User: A strand glutamate in the fibronectin type-III domain of human anosmin-1 sits right under my nanobody's CDR3. How is the interface built around it?

Target: KPENLSASFIVQDVNITGHFSWKMAKANLYQPMTGFQVTWAEVTTESRQNSLPNSIISQSQILPSDHYVLTVPNLRPSTLYRLEVQVLTPGGEGPATIKTFRTPELPPS

Starting nanobody: QVQLVETGGGLVQPGGSLRLSCTASGFLFKQLSMNWVRQAPGKGLEWLSSIRSSGGSTTYADSVKGRFTISRDNAKNTLYLQMNSLQPDDTAVYFCARILSREDPGNAALWGQGTQVTVSS

Predicted structure:
């Protein structure tokens, strides 16, 4: 399954770009994978045990198997984003990892 | 853009049946296990059923086992829930969702807007 899902953010003026990265354990020599399906959404509240979070738009992107980074432009400041990285396999459902990240505040003008 | 759209909810009398549908777009639906969850008024999320990406492996919560049947049609990007022998305590908003843990269904990766099911005489 994807490991060490992490984020760094670049703030340029009023724009925030996120660079999300992960790793795969090298112990899986016979692990055919064809890529990754990455989905993400802004979540407006922390998920409580009792409800799904409010989400305005969910987005998805397919990456080839040698790509371990997703770049997402135009993120909102001080905002929670939830990402799932799923391994794609030819035979069916691959393993997946979810993590939530908060974007930075914009600098004062 | 990802969409999950639930349909098929409505008002039904106790003992009745409904069939819910969930149409997916904007992602590789056929590569994901999918779930039905519900939220009754004033209550938390309850996981109901899961189906693996191929459609061949299904699981159910004890509260719905034998009454509800999950299925999928990957060619139509559609998930289904057949609900039989409905009772008033089945009243809830029903969501199709991509979750990774039955114990924490609110930590979902993808979910729809939900469809209301009301069981009332």
């Amino acid at each position: 399954k994807p490991e060490n899902l992490s984020a760094s953010f670049i703030v340029q003026d009023v724009n925030i770009t996120g660079h999300f990265s992960w790793k795969m354990a090298k112990a899986n020599l016979y692990q055919p994978m064809t890529g990754f399906q990455v989905t993400w959404a802004e979540v407006t509240t922390e998920s409580r045990q009792n409800s799904l979070p409010n989400s305005i738009i969910s987005q998805s992107q397919i990456l080839p198997s040698d790509h371990y980074v997703l770049t997402v432009p135009n993120l909102r400041p001080s905002t929670l984003y939830r990402l799932e990285v799923q391994v794609l396999t030819p035979g069916g459902e691959g393993p997946a990892t979810i993590k939530t990240f908060r974007t930075p505040e914009l600098p004062p003008s | 853009q990802v969409q999950l759209v639930e349909t098929g909810g409505g008002l039904v009398q106790p003992g009745g049946s409904l069939r819910l549908s969930c149409t997916a777009s904007g992602f590789l639906f056929k590569q994901l296990s999918m779930n039905w969850v519900r939220q009754a008024p004033g209550k938390g999320l309850e996981w109901l059923s899961s189906i693996r990406s191929s459609g061949g492996s299904t699981t159910y919560a004890d509260s719905v086992k034998g009454r509800f049947t999950i299925s999928r049609d990957n060619a139509k990007n559609t998930l289904y829930l057949q609900m039989n022998s409905l009772q008033p305590d089945d009243t809830a908003v029903y969501f199709c969702a991509r979750i990774l843990s039955r114990e924490d269904p609110g930590n979902a990766a993808l979910w729809g807007q939900g469809t209301q099911v009301t069981v009332s005489s």

Model: That is target Glu84, which forms a salt bridge with binder Arg98. CDR3 also covers target Ala96 to Ile98, while CDR1 hydrogen-bonds to target Gln37, Gln86 and Glu93, and the framework meets the loop around target Leu52. All structures and outcomes here are predictions, with no measurements behind them. Each mutant alters the binder and is compared with the template, the best design so far.

User: Describe the change in predicted affinity from p.Ser33Ala + p.Asn107Asp.

Model: Predicted affinity falls sharply, and no reliable pose emerges. Alanine lacks the hydroxyl that binder Ser33 offers target Glu93, while aspartate adds charge where Asn107 grazes target Arg82 and Ile98. Either could be responsible.

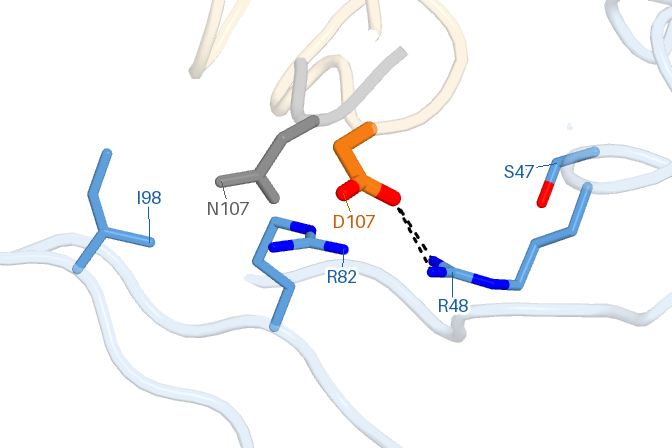
The p.Asn107Asp site, old side chain gray and new orange, with target Arg82 and Ile98 in blue. The close-ups each come from a single predicted structure, whose polar contacts are dashed; the discussion ignores those that don't recur across predictions.

User: Is p.Leu32Asn + p.Leu100Phe a gain-of-affinity pair?

Model: No, it greatly reduces predicted affinity. In the template, Leu32 rests on target Gln86 and Leu100 on target Ala96, Thr97 and Ile98. The mutant cannot be placed confidently, so disturbed packing is only an inference.

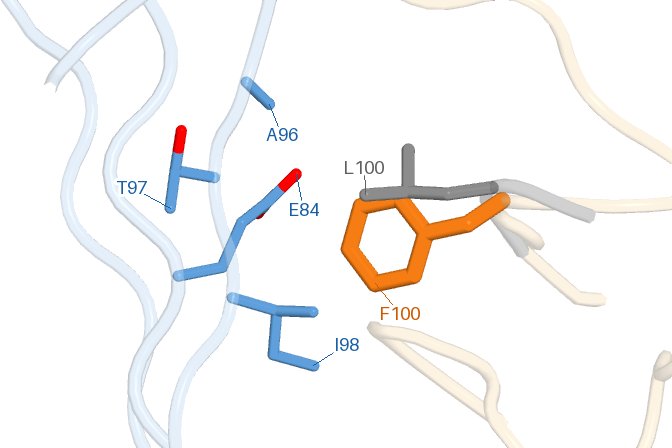
Mutation p.Leu100Phe beside target Ala96, Thr97 and Ile98.

User: I'm planning p.Gln31Asn + p.Arg52Trp. What happens to binding?

Model: Predicted binding decreases steeply, leaving no dependable pose. Binder Gln31 lies against target Leu88, whereas Arg52 only brushes target Glu93. The effects of shortening one and making the other aromatic cannot be separated.

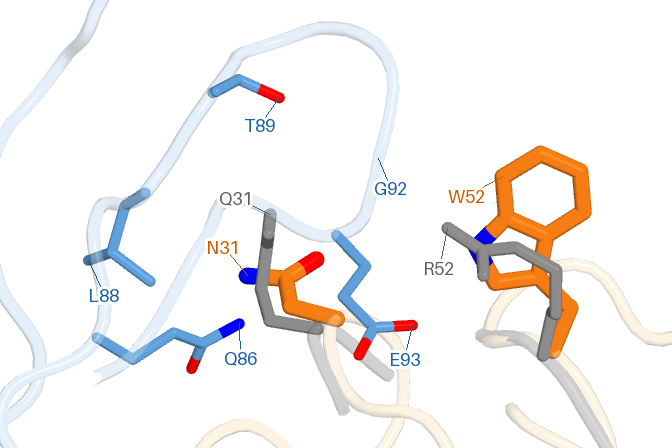
Mutations p.Gln31Asn + p.Arg52Trp overlaid on the template's pose, near target Gln86, Leu88 and Glu93.

User: Can the p.Leu110Tyr mutant out-bind the template?

Model: No, it is predicted to fall far short. Binder Leu110 sits against target Thr39. The larger tyrosine ring may not fit there, though the mutant's placement is too uncertain to tell.

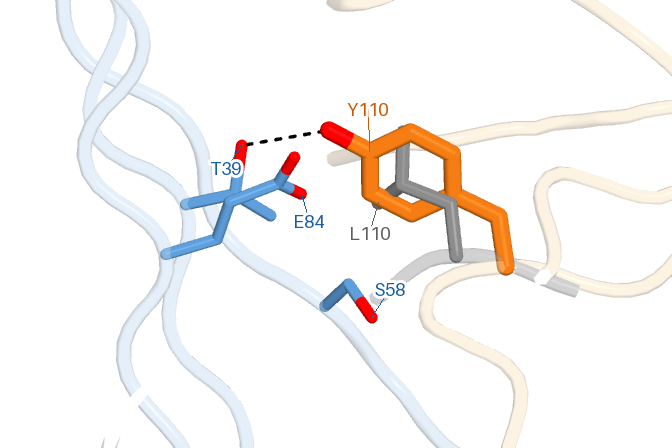
Mutation p.Leu110Tyr beside target Thr39, Ser58 and Glu84.

User: How does predicted affinity change with p.Arg52Tyr?

Model: Predicted affinity drops heavily, with no settled pose. Binder Arg52 hardly reaches target Glu93, so direct contacts explain little. Its positive charge may attract that glutamate from a distance, which neither tyrosine nor tryptophan can do.

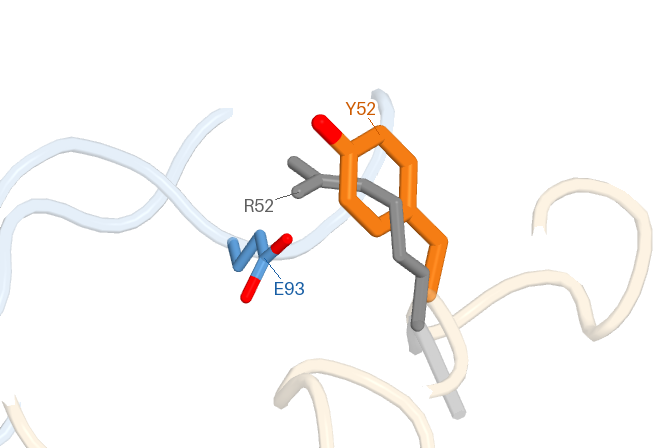
Mutation p.Arg52Tyr beside target Glu93.

User: Is p.Ala109Lys a gain-of-affinity mutation?

Model: No, modelled affinity is much lower. Binder Ala109 tucks against target Glu84. Lysine offers a complementary charge, but no credible complex results, perhaps because there is room only for a small side chain.

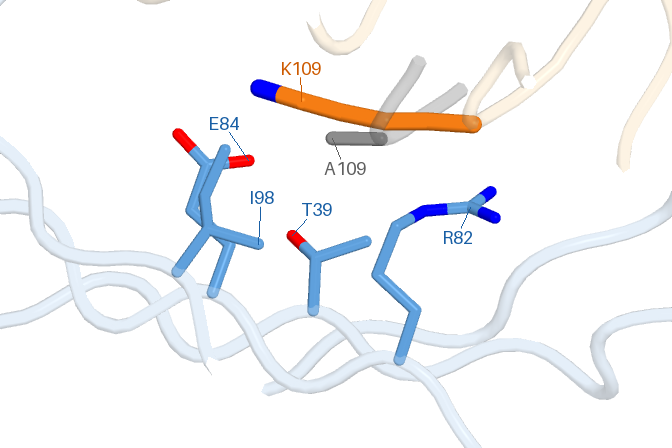
Mutation p.Ala109Lys among target Thr39, Arg82 and Glu84.

User: What happens to binding if I introduce p.Leu28Lys?

Model: Binding is expected to decrease greatly. Binder Leu28 nestles among target Gln37, Ile62 and Leu88, and the mutant finds no convincing pose. This largely nonpolar patch probably suits leucine better than a charged chain.

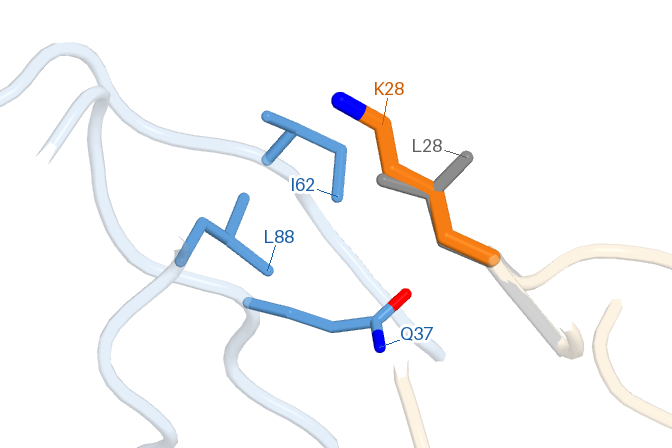
Mutation p.Leu28Lys overlaid on the template's pose, near target Gln37, Ile62 and Leu88.

User: Can p.Ser53Arg out-bind the template?

Model: No, its predicted binding is far weaker and its pose unresolved. Binder Ser53 only skims target Gly92 and Glu93. Arginine may be too bulky beside that loop, despite the nearby negative charge.

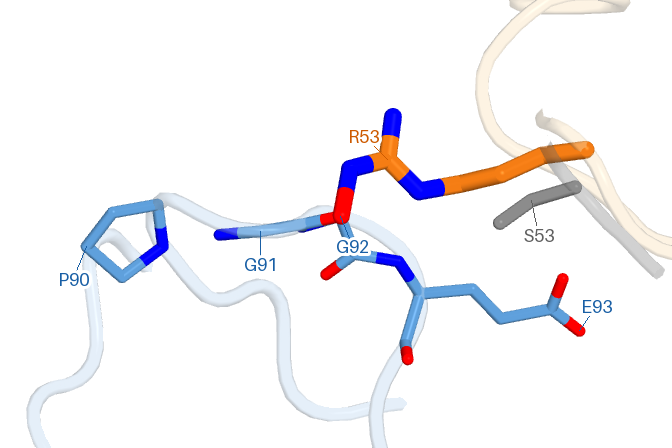
Mutation p.Ser53Arg beside target Gly92 and Glu93.

User: Describe the effect of p.Leu32Thr + p.Asn107Met.

Model: Predicted affinity rises sharply, and this mutant becomes the template. Binder Thr32 trades leucine's packing on target Gln86 for a hydrogen bond to target Gln37. Met107 lies against target Arg82 and Ile98, which asparagine only grazes, plausibly because a flexible nonpolar chain suits their hydrocarbon parts. Neither mutation can be credited alone.

Elsewhere, the hydrogen bond to target Glu93 passes from binder Ser33 to Ser53, and Leu100 gains contact with target Glu84. Binder Val2 leaves target Ser60, and binder Gln39 loses its bond to target Asn50.

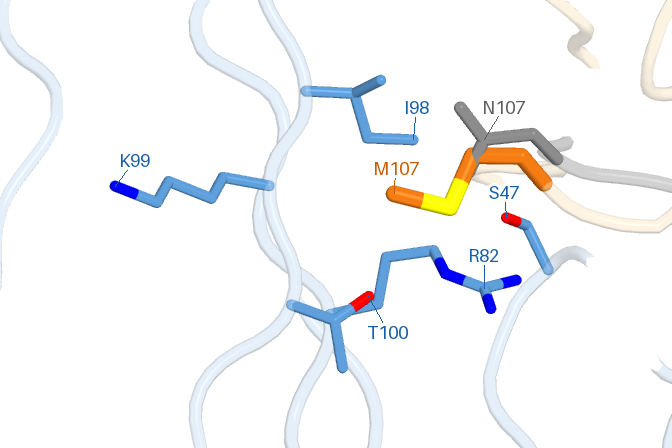
Mutation p.Asn107Met beside target Arg82, Ile98 and Thr100.

User: Does p.Gln31Phe + p.Thr32Arg gain affinity?

Model: No, computed affinity falls a long way, without a trustworthy pose. Arginine replaces the threonine that bonds to target Gln37, and phenylalanine adds bulk where Gln31 meets target Leu88 and Gly92. Crowding is one possible cause.

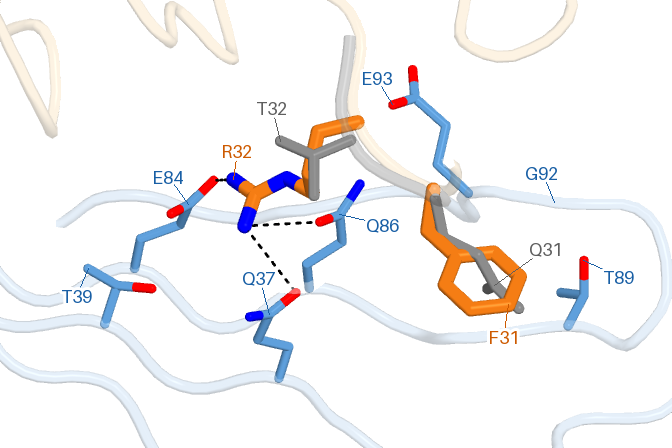
Mutations p.Gln31Phe + p.Thr32Arg near target Gln37, Gln86 and Gly92.

User: I'm planning p.Gln31Val. What happens to binding?

Model: Predicted binding increases, making this the template. Like glutamine, Val31 bonds through its backbone to target Gln86 and touches target Leu88 and Gly92. A compact nonpolar branch may fit that surface with less flexibility to lose. Binder Gln39 regains its bond to target Asn50, while Leu28 loses contact with target Leu88.

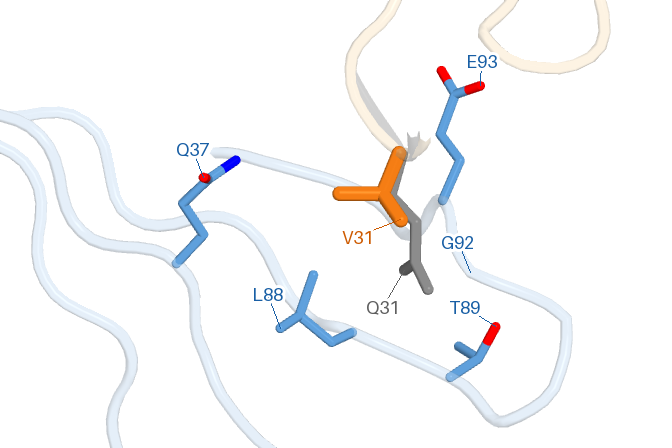
Mutation p.Gln31Val beside target Leu88 and Gly92.

User: Can p.Ala108Trp out-bind the template?

Model: No, it falls far short in the predictions. Binder Ala108 hydrogen-bonds to target Arg82 through its backbone. A large indole might displace that backbone, but there is no firm pose to show it.

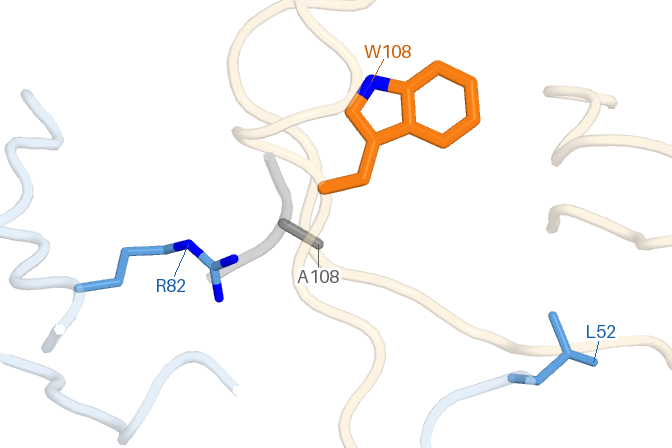
Mutation p.Ala108Trp near target Leu52 and Arg82.

User: Describe the affinity change from p.Phe27Asn + p.Arg98Lys.

Model: Predicted affinity falls steeply, and the pose becomes uncertain. Binder Phe27 scarcely touches target Gln37 and Ser60, while Arg98 pairs with target Glu84. Lysine keeps the charge without arginine's geometry, but losing phenylalanine could also unsettle CDR1.

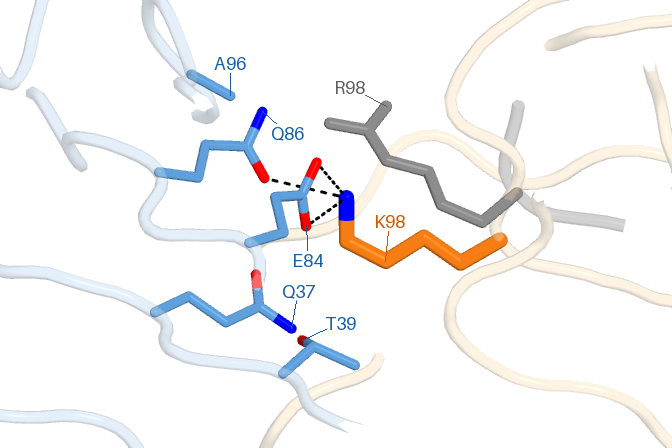
Mutation p.Arg98Lys beside target Glu84 and Gln86.

User: Is p.Val31Ala + p.Gly106Leu a gain-of-affinity pair?

Model: No, it strongly reduces predicted affinity. Binder Ala31 keeps the backbone bond but no longer reaches target Leu88. Leu106 loses glycine's backbone bond to target Arg82, and binder Trp111 loses contacts too. Both mutations may contribute, even though Leu28 recovers target Leu88.

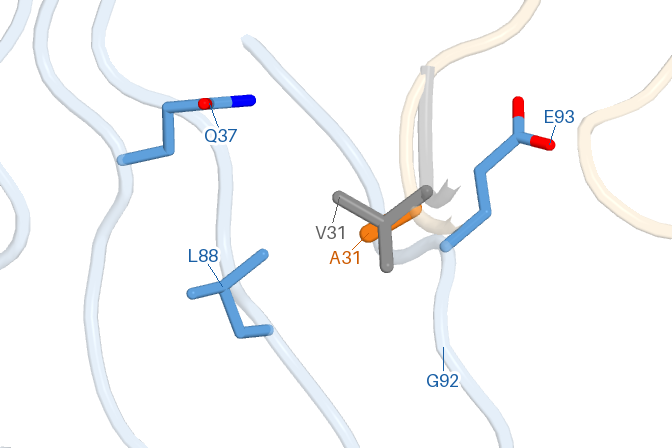
Mutation p.Val31Ala beside target Leu88 and Gly92.

User: What happens to binding with p.Val31Phe + p.Ala109Gln?

Model: Modelled binding decreases greatly, with no clear placement. Both mutations enlarge residues already in contact, Val31 with target Leu88 and Gly92, and Ala109 with target Glu84. Either site may be overfilled.

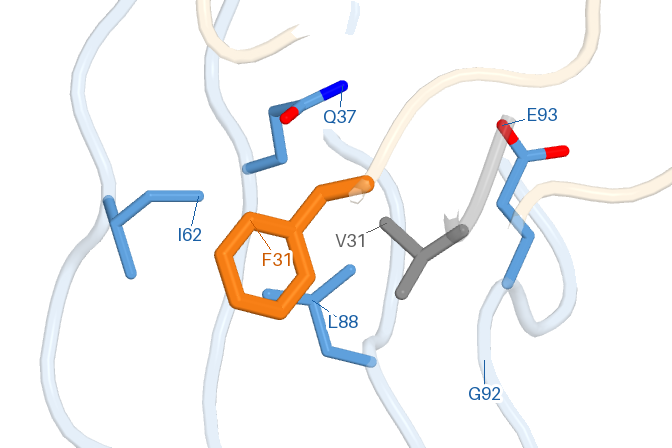
Mutation p.Val31Phe near target Ile62, Leu88 and Gly92.

User: Can p.Leu28Gln + p.Leu100Ile out-bind the template?

Model: No, predicted binding is much weaker. Binder Gln28 keeps leucine's contacts, but Ile100 holds only target Ile98, losing target Glu84, Ala96 and Thr97. Framework contacts also loosen. That suggests shape matters at binder position 100, although the pair does not isolate it.

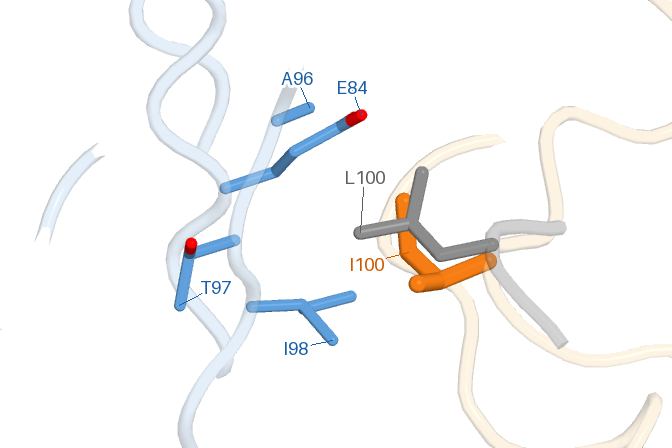
Mutation p.Leu100Ile beside target Glu84, Ala96, Thr97 and Ile98.

User: How does predicted affinity respond to p.Leu28Asn + p.Val31Tyr?

Model: Predicted affinity drops sharply. Binder Asn28 keeps its backbone bond to target Gln37 but loses target Ile62, while Tyr31 retains valine's contacts. The lost packing may contribute, but hardly explains so large a drop.

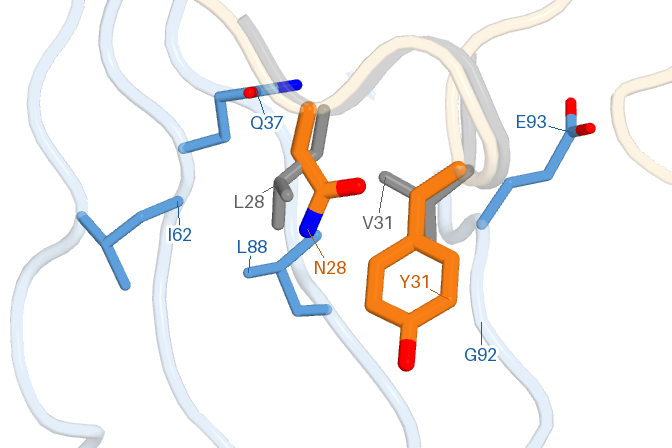
Mutations p.Leu28Asn + p.Val31Tyr near target Gln37, Ile62 and Leu88.

User: Does p.Leu28Trp + p.Ser33Arg improve affinity?

Model: No, it reduces predicted affinity. Binder Trp28 keeps leucine's contacts and adds target Leu88. Arg33 forms a salt bridge with target Glu93, which serine only brushes, and binder Arg52 forms another. These added contacts do not explain the decline.

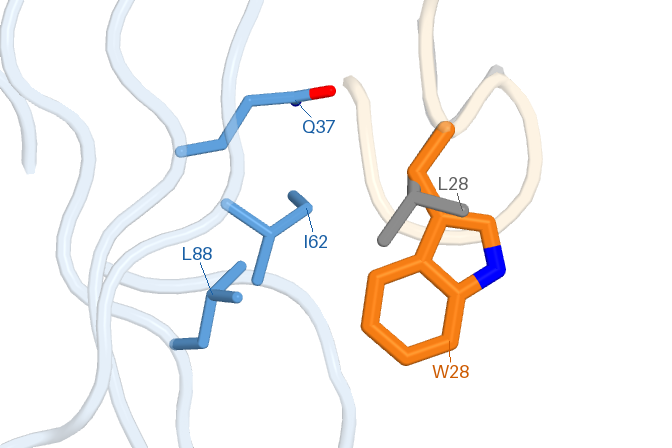
Mutation p.Leu28Trp beside target Gln37, Ile62 and Leu88.

User: I'm planning p.Leu28Phe + p.Arg98Tyr. What happens to binding?

Model: Expected binding decreases heavily, and no reliable complex emerges. Tyrosine cannot reproduce binder Arg98's salt bridge with target Glu84, and phenylalanine changes the shape facing target Ile62. Either could matter.

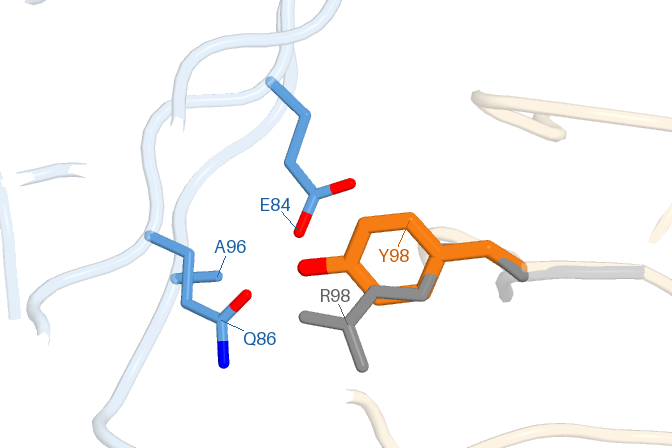
Mutation p.Arg98Tyr overlaid on the template's pose, near target Glu84, Gln86 and Ala96.

User: Which design comes out best, and what does this target want?

Model: The best carries p.Gln31Val + p.Leu32Thr + p.Asn107Met. It is predicted to bind far better than the start, with moderate confidence in its interface.

Final nanobody: QVQLVETGGGLVQPGGSLRLSCTASGFLFKVTSMNWVRQAPGKGLEWLSSIRSSGGSTTYADSVKGRFTISRDNAKNTLYLQMNSLQPDDTAVYFCARILSREDPGMAALWGQGTQVTVSS

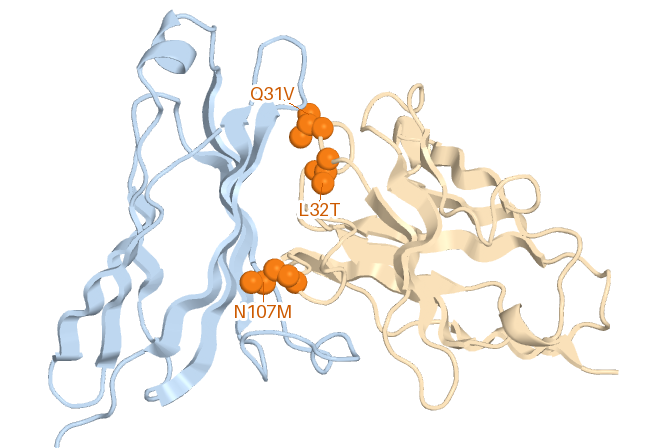
The final complex, target pale blue and binder pale orange, with side chains that differ from the start as orange spheres.

In CDR1, the predictions favor moderately sized aliphatic residues, Leu28 against target Ile62 and Val31 against target Leu88, plus a small polar Thr32 for target Gln37. In CDR2, they favor small Ser53 and positive Arg52 near target Glu93.

In CDR3, they favor Arg98 paired with target Glu84, nonpolar Leu100 and Met107 around target Ile98, and Leu110 on target Thr39. Binder Gly106, Ala108 and Ala109 stay small, the first two bonding through their backbones to target Arg82. Framework Leu45, Phe95 and Trp111 surround target Leu52, though no mutant tests them.

The predictions argue against enlarging the small residues, replacing the interface leucines or arginines, and adding positive charge merely because a target glutamate is near. These preferences are firmest where a single mutation isolates them, and tentative where mutations come in pairs.